# Designing a minibinder against a Halorubrum DUF7344 protein

The target is a DUF7344 domain-containing protein from an unclassified Halorubrum.

Target sequence: MALSFDPVDGDTANRDGVLAESCVYDLLASSRRRVLLRYLDRNGGRAAFADATRAVAVAEGEDPAAAPSEYKHVYVSLYQSHVPKLEQAGVVEHDREAKTLALTERAAPLFAHLELELVPPARRRTLVSRLADRLG

Starting binder sequence: MKTLWDFLTEEEQSEVYKKFDEDGDEGIKYLFDKLASIDVKKVDKDDLKNLRDSLRHMAEDLGEGKSAAEIIEDKIKRL

Modelled complex:
Amino acid sequence: MALSFDPVDGDTANRDGVLAESCVYDLLASSRRRVLLRYLDRNGGRAAFADATRAVAVAEGEDPAAAPSEYKHVYVSLYQSHVPKLEQAGVVEHDREAKTLALTERAAPLFAHLELELVPPARRRTLVSRLADRLG
Amino acid sequence: MKTLWDFLTEEEQSEVYKKFDEDGDEGIKYLFDKLASIDVKKVDKDDLKNLRDSLRHMAEDLGEGKSAAEIIEDKIKRL
């Protein structure tokens, strides 16, 4: 399925044309990765790893304050499985010393696929009408 | 790119998941104990350094795994 990335046939979906559709679907196959990506986007593309971990735990219906072991489980899963997979695809940078995660420009195709469920925070007027449609 | 799971057998991975389902603290303890016990002669030295660093970072955040990081560091020094 990795079809031609030939720029002669027209412009690609992203600047590099490197992130194939099969890669997009693979990265988005996990609900944890989808929640993580949405969380980062809502926070301006950058967040503390601990805050992202808490956000994922909350989205999964767990209260990390009442269930500290669930926080640790989510933390290890993100640290050792999900974030490395996103890093390998070049869509996230993990600064392990600063303990932060940041989206790269390469993440844009992922958000095109995610927009049906969330409205990005940019220029809210148009985005609010799309959100209302998806939340109905 | 290697993750912590790549250092474990499929049986060990399954047991880690089982331990996490029972109790997250037991899952973490089991995971770190298994990682500290790996046969370092079968692992590339750069991968071992990455493992050590990952254990060290997680220990800072979780309060767990500091001894595992030290055990791996000691094993690296003996290579």

All structures and changes in binding described here come from computation, not from experiment.

## Step 1

Problem: What happens when phenylalanine 20, in the binder's first helix, is mutated to proline?

Solution: The mutation is predicted to diminish binding. Phe20 rests against the target's His73 and Val76, but the variant cannot be placed reliably. Proline probably both removes that packing and strains the helix.

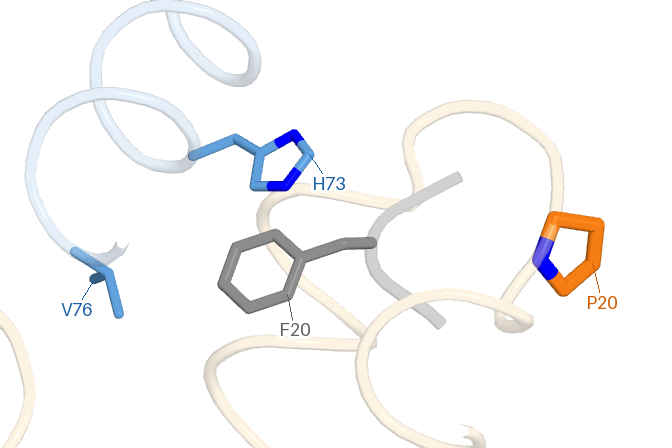
Phenylalanine 20 to proline, overlaid on the earlier pose near His73 and Val76, with the old side chain gray, the new one orange and target residues blue. The close-ups each come from a single predicted structure, whose polar contacts are dashed; the discussion ignores those that don't recur across predictions.

## Step 2

Problem: How does the binder fare with phenylalanine 20 to tyrosine plus, in its third helix, leucine 62 to glutamate?

Solution: Together they are predicted to destabilize the complex. Leu62 normally lies against the target's Lys72 and Tyr75, and the variant has no dependable pose. Both mutations put polar groups into greasy contacts, so either could be responsible.

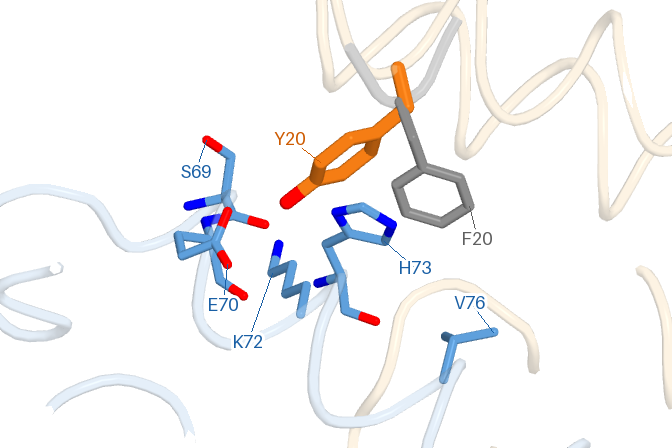
Phenylalanine 20 to tyrosine, overlaid on the earlier pose beside the target's Lys72, His73 and Val76.

## Step 3

Problem: What about phenylalanine 20 to serine, paired with serine 54 to valine in the binder's third helix?

Solution: Predicted binding diminishes, and the binder's placement becomes uncertain. Ser54 only grazes the target's Tyr79, so losing the ring that covers His73 and Val76 is a plausible cause, though the two effects cannot be separated.

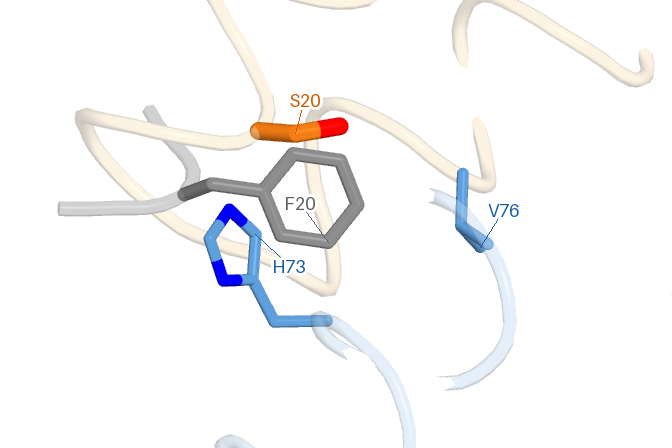
Phenylalanine 20 to serine, with the target's His73 and Val76.

## Step 4

Problem: What does threonine 3 to tyrosine do in the binder's N-terminal loop?

Solution: It is predicted to leave binding about the same. Tyr3 keeps threonine's contact with the target's Pro84 and also reaches Arg96. The pose shifts, bringing the binder's Ser54 against Tyr79 but breaking the salt bridge from its Glu60 to Lys99. These changes may cancel, and the starting design stays.

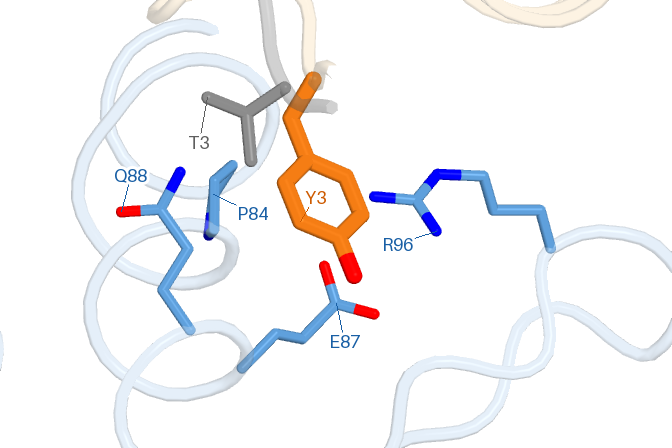
Threonine 3 to tyrosine near the target's Pro84 and Arg96, with the old binder overlaid on the new pose.

## Step 5

Problem: How does the complex respond to leucine 62 to phenylalanine in the binder's third helix?

Solution: The mutation is predicted to destabilize it, and no clear pose emerges. Phenylalanine is still hydrophobic, but its rigid ring may not fit where leucine nestles against the target's Lys72 and Tyr75.

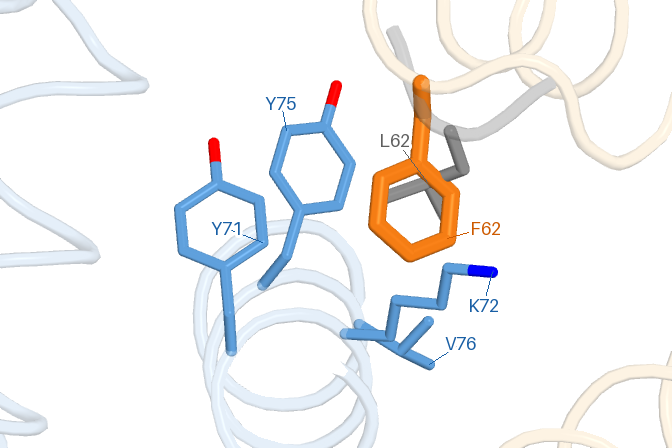
Leucine 62 to phenylalanine, overlaid on the earlier pose among the target's Tyr71, Lys72, Tyr75 and Val76.

## Step 6

Problem: What follows from histidine 57 to tyrosine, also in the binder's third helix?

Solution: This is predicted to boost binding greatly. His57 touches the target's Tyr79 and Arg96. Tyr57 keeps both, adds packing against Tyr75, His94 and Lys99, and forms a hydrogen bond to His94 and a backbone hydrogen bond with Lys99. The longer, hydroxyl-tipped ring seems to fill a site that histidine only partly occupies.

Nearby, the binder's Ser54 now packs against and hydrogen-bonds to Tyr79, while its Thr3 leaves Pro84 and its Asp61 stops packing against Lys99. This becomes the best design so far.

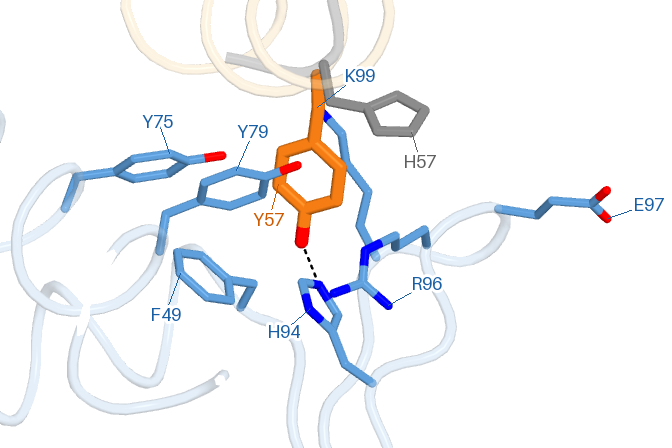
Histidine 57 to tyrosine, with the target's Tyr75, Tyr79, His94, Arg96 and Lys99.

## Step 7

Problem: What if the binder's third helix takes both serine 54 to threonine and tyrosine 57 to glutamine?

Solution: The pair is predicted to diminish binding sharply, with no trustworthy pose. Glutamine can hydrogen-bond but lacks tyrosine's broad ring, and threonine's extra methyl might crowd the target's Tyr79. Their separate contributions are unknown.

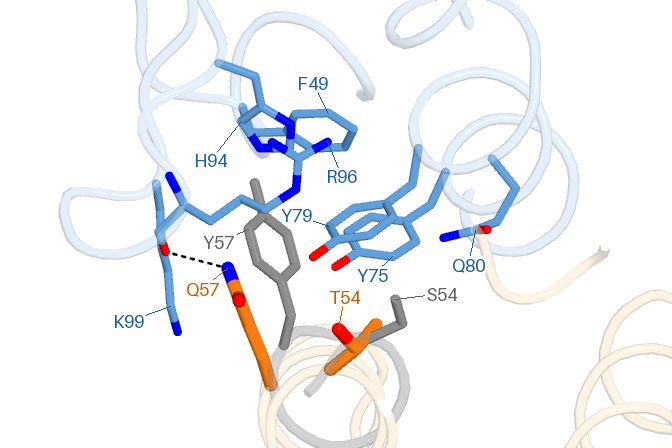
Tyrosine 57 to glutamine and serine 54 to threonine, near the target's Tyr75, Tyr79 and His94.

## Step 8

Problem: What is the effect of the binder's tyrosine 57 to leucine alone?

Solution: A large destabilization is predicted, and the binder no longer settles in a defined position. Leucine is shorter and has no hydroxyl to offer the target's His94, suggesting that hydrophobicity alone does not satisfy this site.

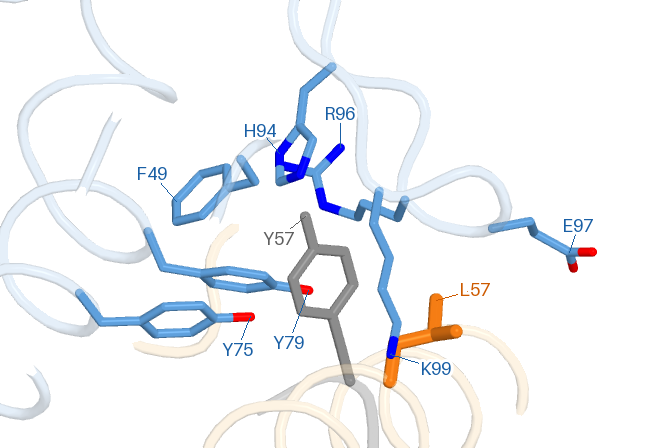
Tyrosine 57 to leucine, with the target's Tyr75, Tyr79, His94 and Lys99.

## Step 9

Problem: How do threonine 3 to alanine in the binder's loop and glutamate 60 to arginine in its third helix play out?

Solution: Predicted binding is essentially unchanged. Ala3, like Thr3, only brushes the target's Gln80. Arg60 replaces a salt bridge to the target's Lys99 with a nearby like charge, while the binder's Leu62 gains a backbone hydrogen bond with Lys72. The bridge appears dispensable here, and neither mutation is kept.

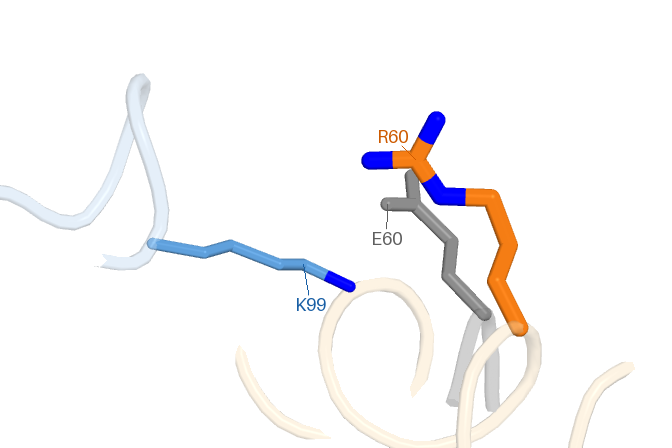
Glutamate 60 to arginine, beside the target's Lys99.

## Step 10

Problem: What comes of isoleucine 28 to histidine in the binder's second helix?

Solution: Binding is predicted to diminish. Ile28 packs against the target's Lys72 and Val76, whereas His28 makes no lasting contact. A bulky polar ring is probably a poor match for valine and the hydrocarbon stem of lysine.

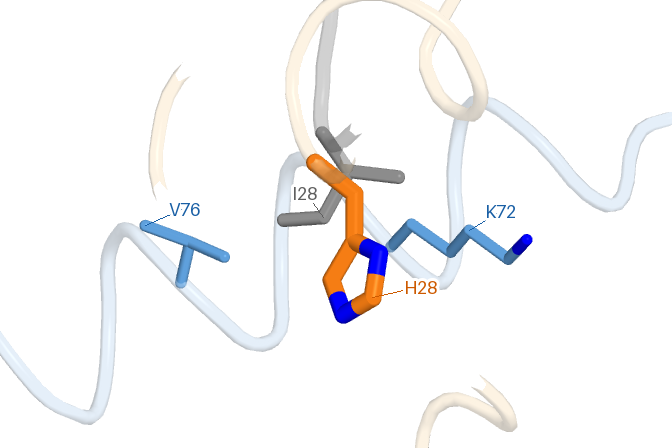
Isoleucine 28 to histidine, with the target's Lys72 and Val76.

## Step 11

Problem: How does tyrosine 57 to tryptophan affect the binder?

Solution: It is predicted to destabilize the complex severely, leaving the pose unresolved. Tryptophan is aromatic but wider, and it lacks the hydroxyl. The site between the target's Tyr75, Tyr79 and His94 seems to select for tyrosine's particular shape and polar tip.

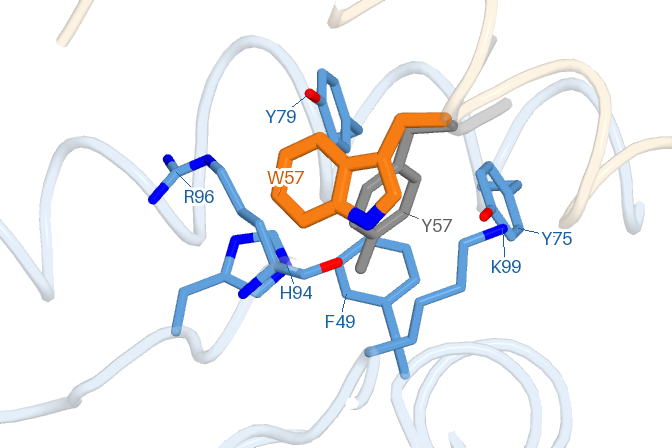
Tyrosine 57 to tryptophan, overlaid on the earlier pose among the target's Tyr75, Tyr79, His94 and Arg96.

## Step 12

Problem: What happens with serine 54 to asparagine in the binder's third helix?

Solution: The mutation is predicted to diminish binding. Asn54 packs against and hydrogen-bonds to the target's Tyr79 just as serine does, so the contacts do not explain the loss.

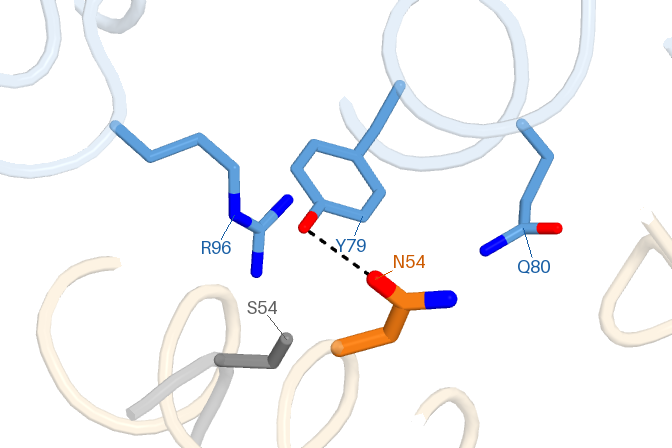
Serine 54 to asparagine, with the target's Tyr79, Gln80 and Arg96.

## Step 13

Problem: What does threonine 3 to tyrosine do now that the binder carries Tyr57?

Solution: This time it is predicted to stabilize the complex. Thr3 hardly reaches the target's Gln80, while Tyr3 lies against Pro84, a good partner for an aromatic ring. The binder's Trp5 gains contact with the target's Val76 as its Ile28 loses it.

Unlike in step 4, the Glu60 salt bridge to the target's Lys99 survives, perhaps because Tyr57 steadies the pose. This is now the best design so far.

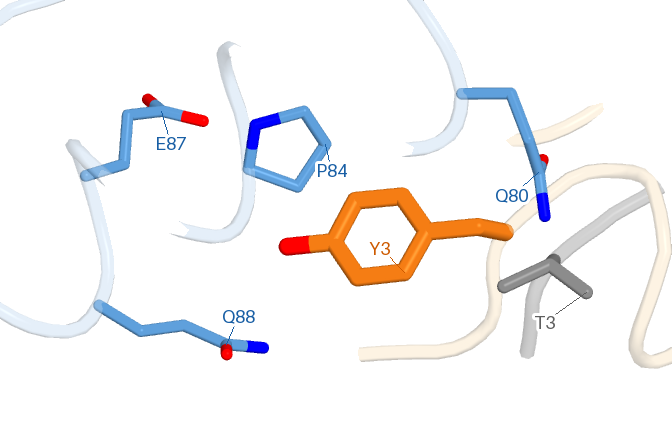
Threonine 3 to tyrosine, near the target's Gln80 and Pro84.

## Step 14

Problem: What results from glutamate 60 to proline in the binder's third helix?

Solution: Predicted binding diminishes steeply, and no reliable pose remains. Since step 9 tolerates losing the salt bridge to the target's Lys99, the likelier cause is proline distorting the helix that carries Tyr57.

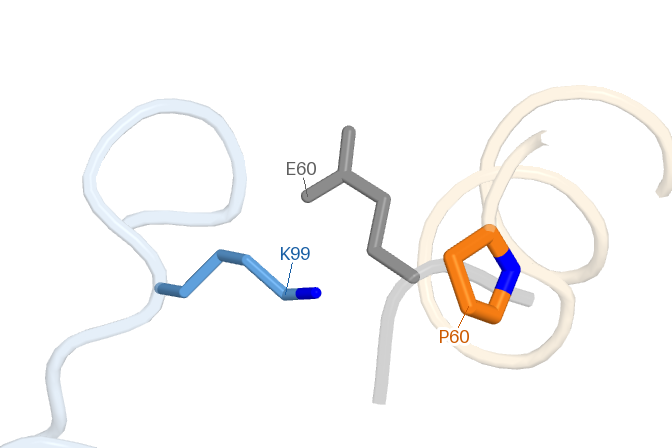
Glutamate 60 to proline, overlaid on the earlier pose beside the target's Lys99.

## Step 15

Problem: How does the binder respond to tyrosine 3 to arginine in its loop, with isoleucine 28 to alanine in its second helix?

Solution: The combination is predicted to boost binding. Arg3 lies against the target's Gln80, where Tyr3 contacts Pro84. Ala28 retains only a glancing touch on the target's Lys72, but the binder's Asp25 now packs against that lysine, possibly using the freed space. Neither mutation can take sole credit, and both enter the best design so far.

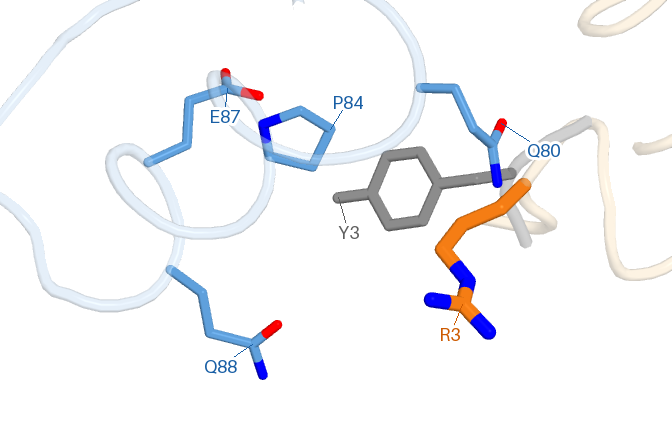
Tyrosine 3 to arginine, near the target's Gln80 and Pro84.

## Step 16

Problem: What happens with arginine 3 to threonine, the binder's original residue there?

Solution: The reversal is predicted to destabilize the complex. Threonine scarcely meets the target's Gln80, so arginine's longer reach appears to matter in this design. Arg3 stays.

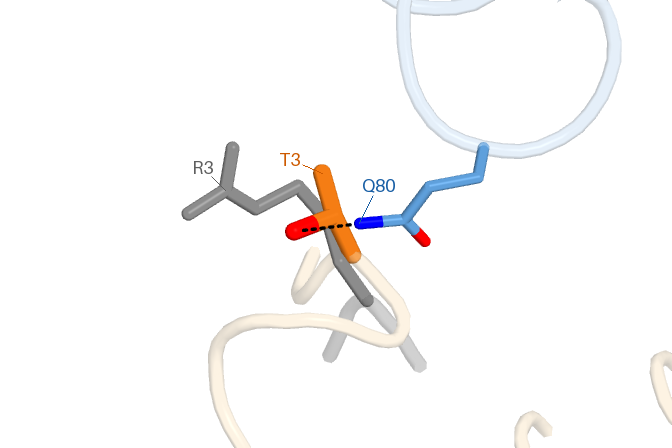
Arginine 3 to threonine, beside the target's Gln80.

## The resulting design

The best design overall comes from step 15 and carries threonine 3 to arginine, isoleucine 28 to alanine and histidine 57 to tyrosine. It is predicted to bind far better than the starting design, with a confidently modelled interface.

Final binder sequence: MKRLWDFLTEEEQSEVYKKFDEDGDEGAKYLFDKLASIDVKKVDKDDLKNLRDSLRYMAEDLGEGKSAAEIIEDKIKRL

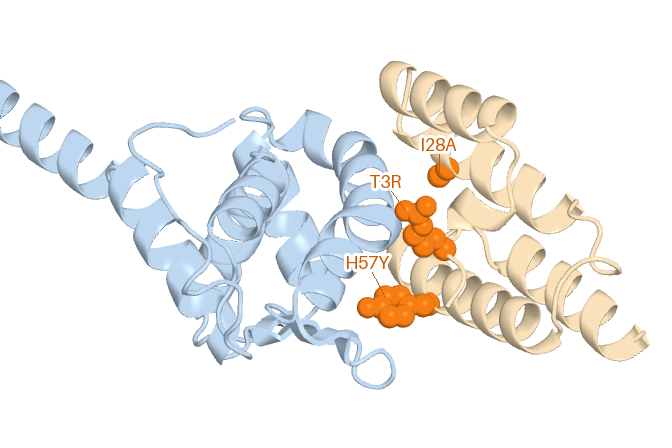
The whole final complex, with the target pale blue, the binder pale orange and side chains that differ from the start as orange spheres.

## What this target wants from a binder

Above all, the predictions favor tyrosine at binder position 57, where it contacts the target's Phe49, Tyr75, Tyr79, His94, Arg96 and Lys99. Histidine, leucine and tryptophan all fare much worse. Nearby, serine is preferred to asparagine at binder position 54, facing the target's Tyr79.

The target's helix offers packing surfaces, with His73 and Val76 covered by the binder's Phe20, Tyr75 and Tyr79 by its Met58, and Tyr71, Lys72 and Tyr75 by its Leu62. No tested replacement of Phe20 or Leu62 helps. The binder's Asp25 and Glu64 pair with the target's Lys72, and its Glu60 and Asp61 with Lys99, although the Glu60 charge appears optional.

At binder position 3, the predictions favor a long side chain that reaches the target's Gln80 or Pro84, provided Tyr57 is present. Position 28 accepts alanine alongside Arg3, but histidine is disfavored. The predictions also argue against proline at helical positions 20 and 60, and against assuming that a larger ring packs better.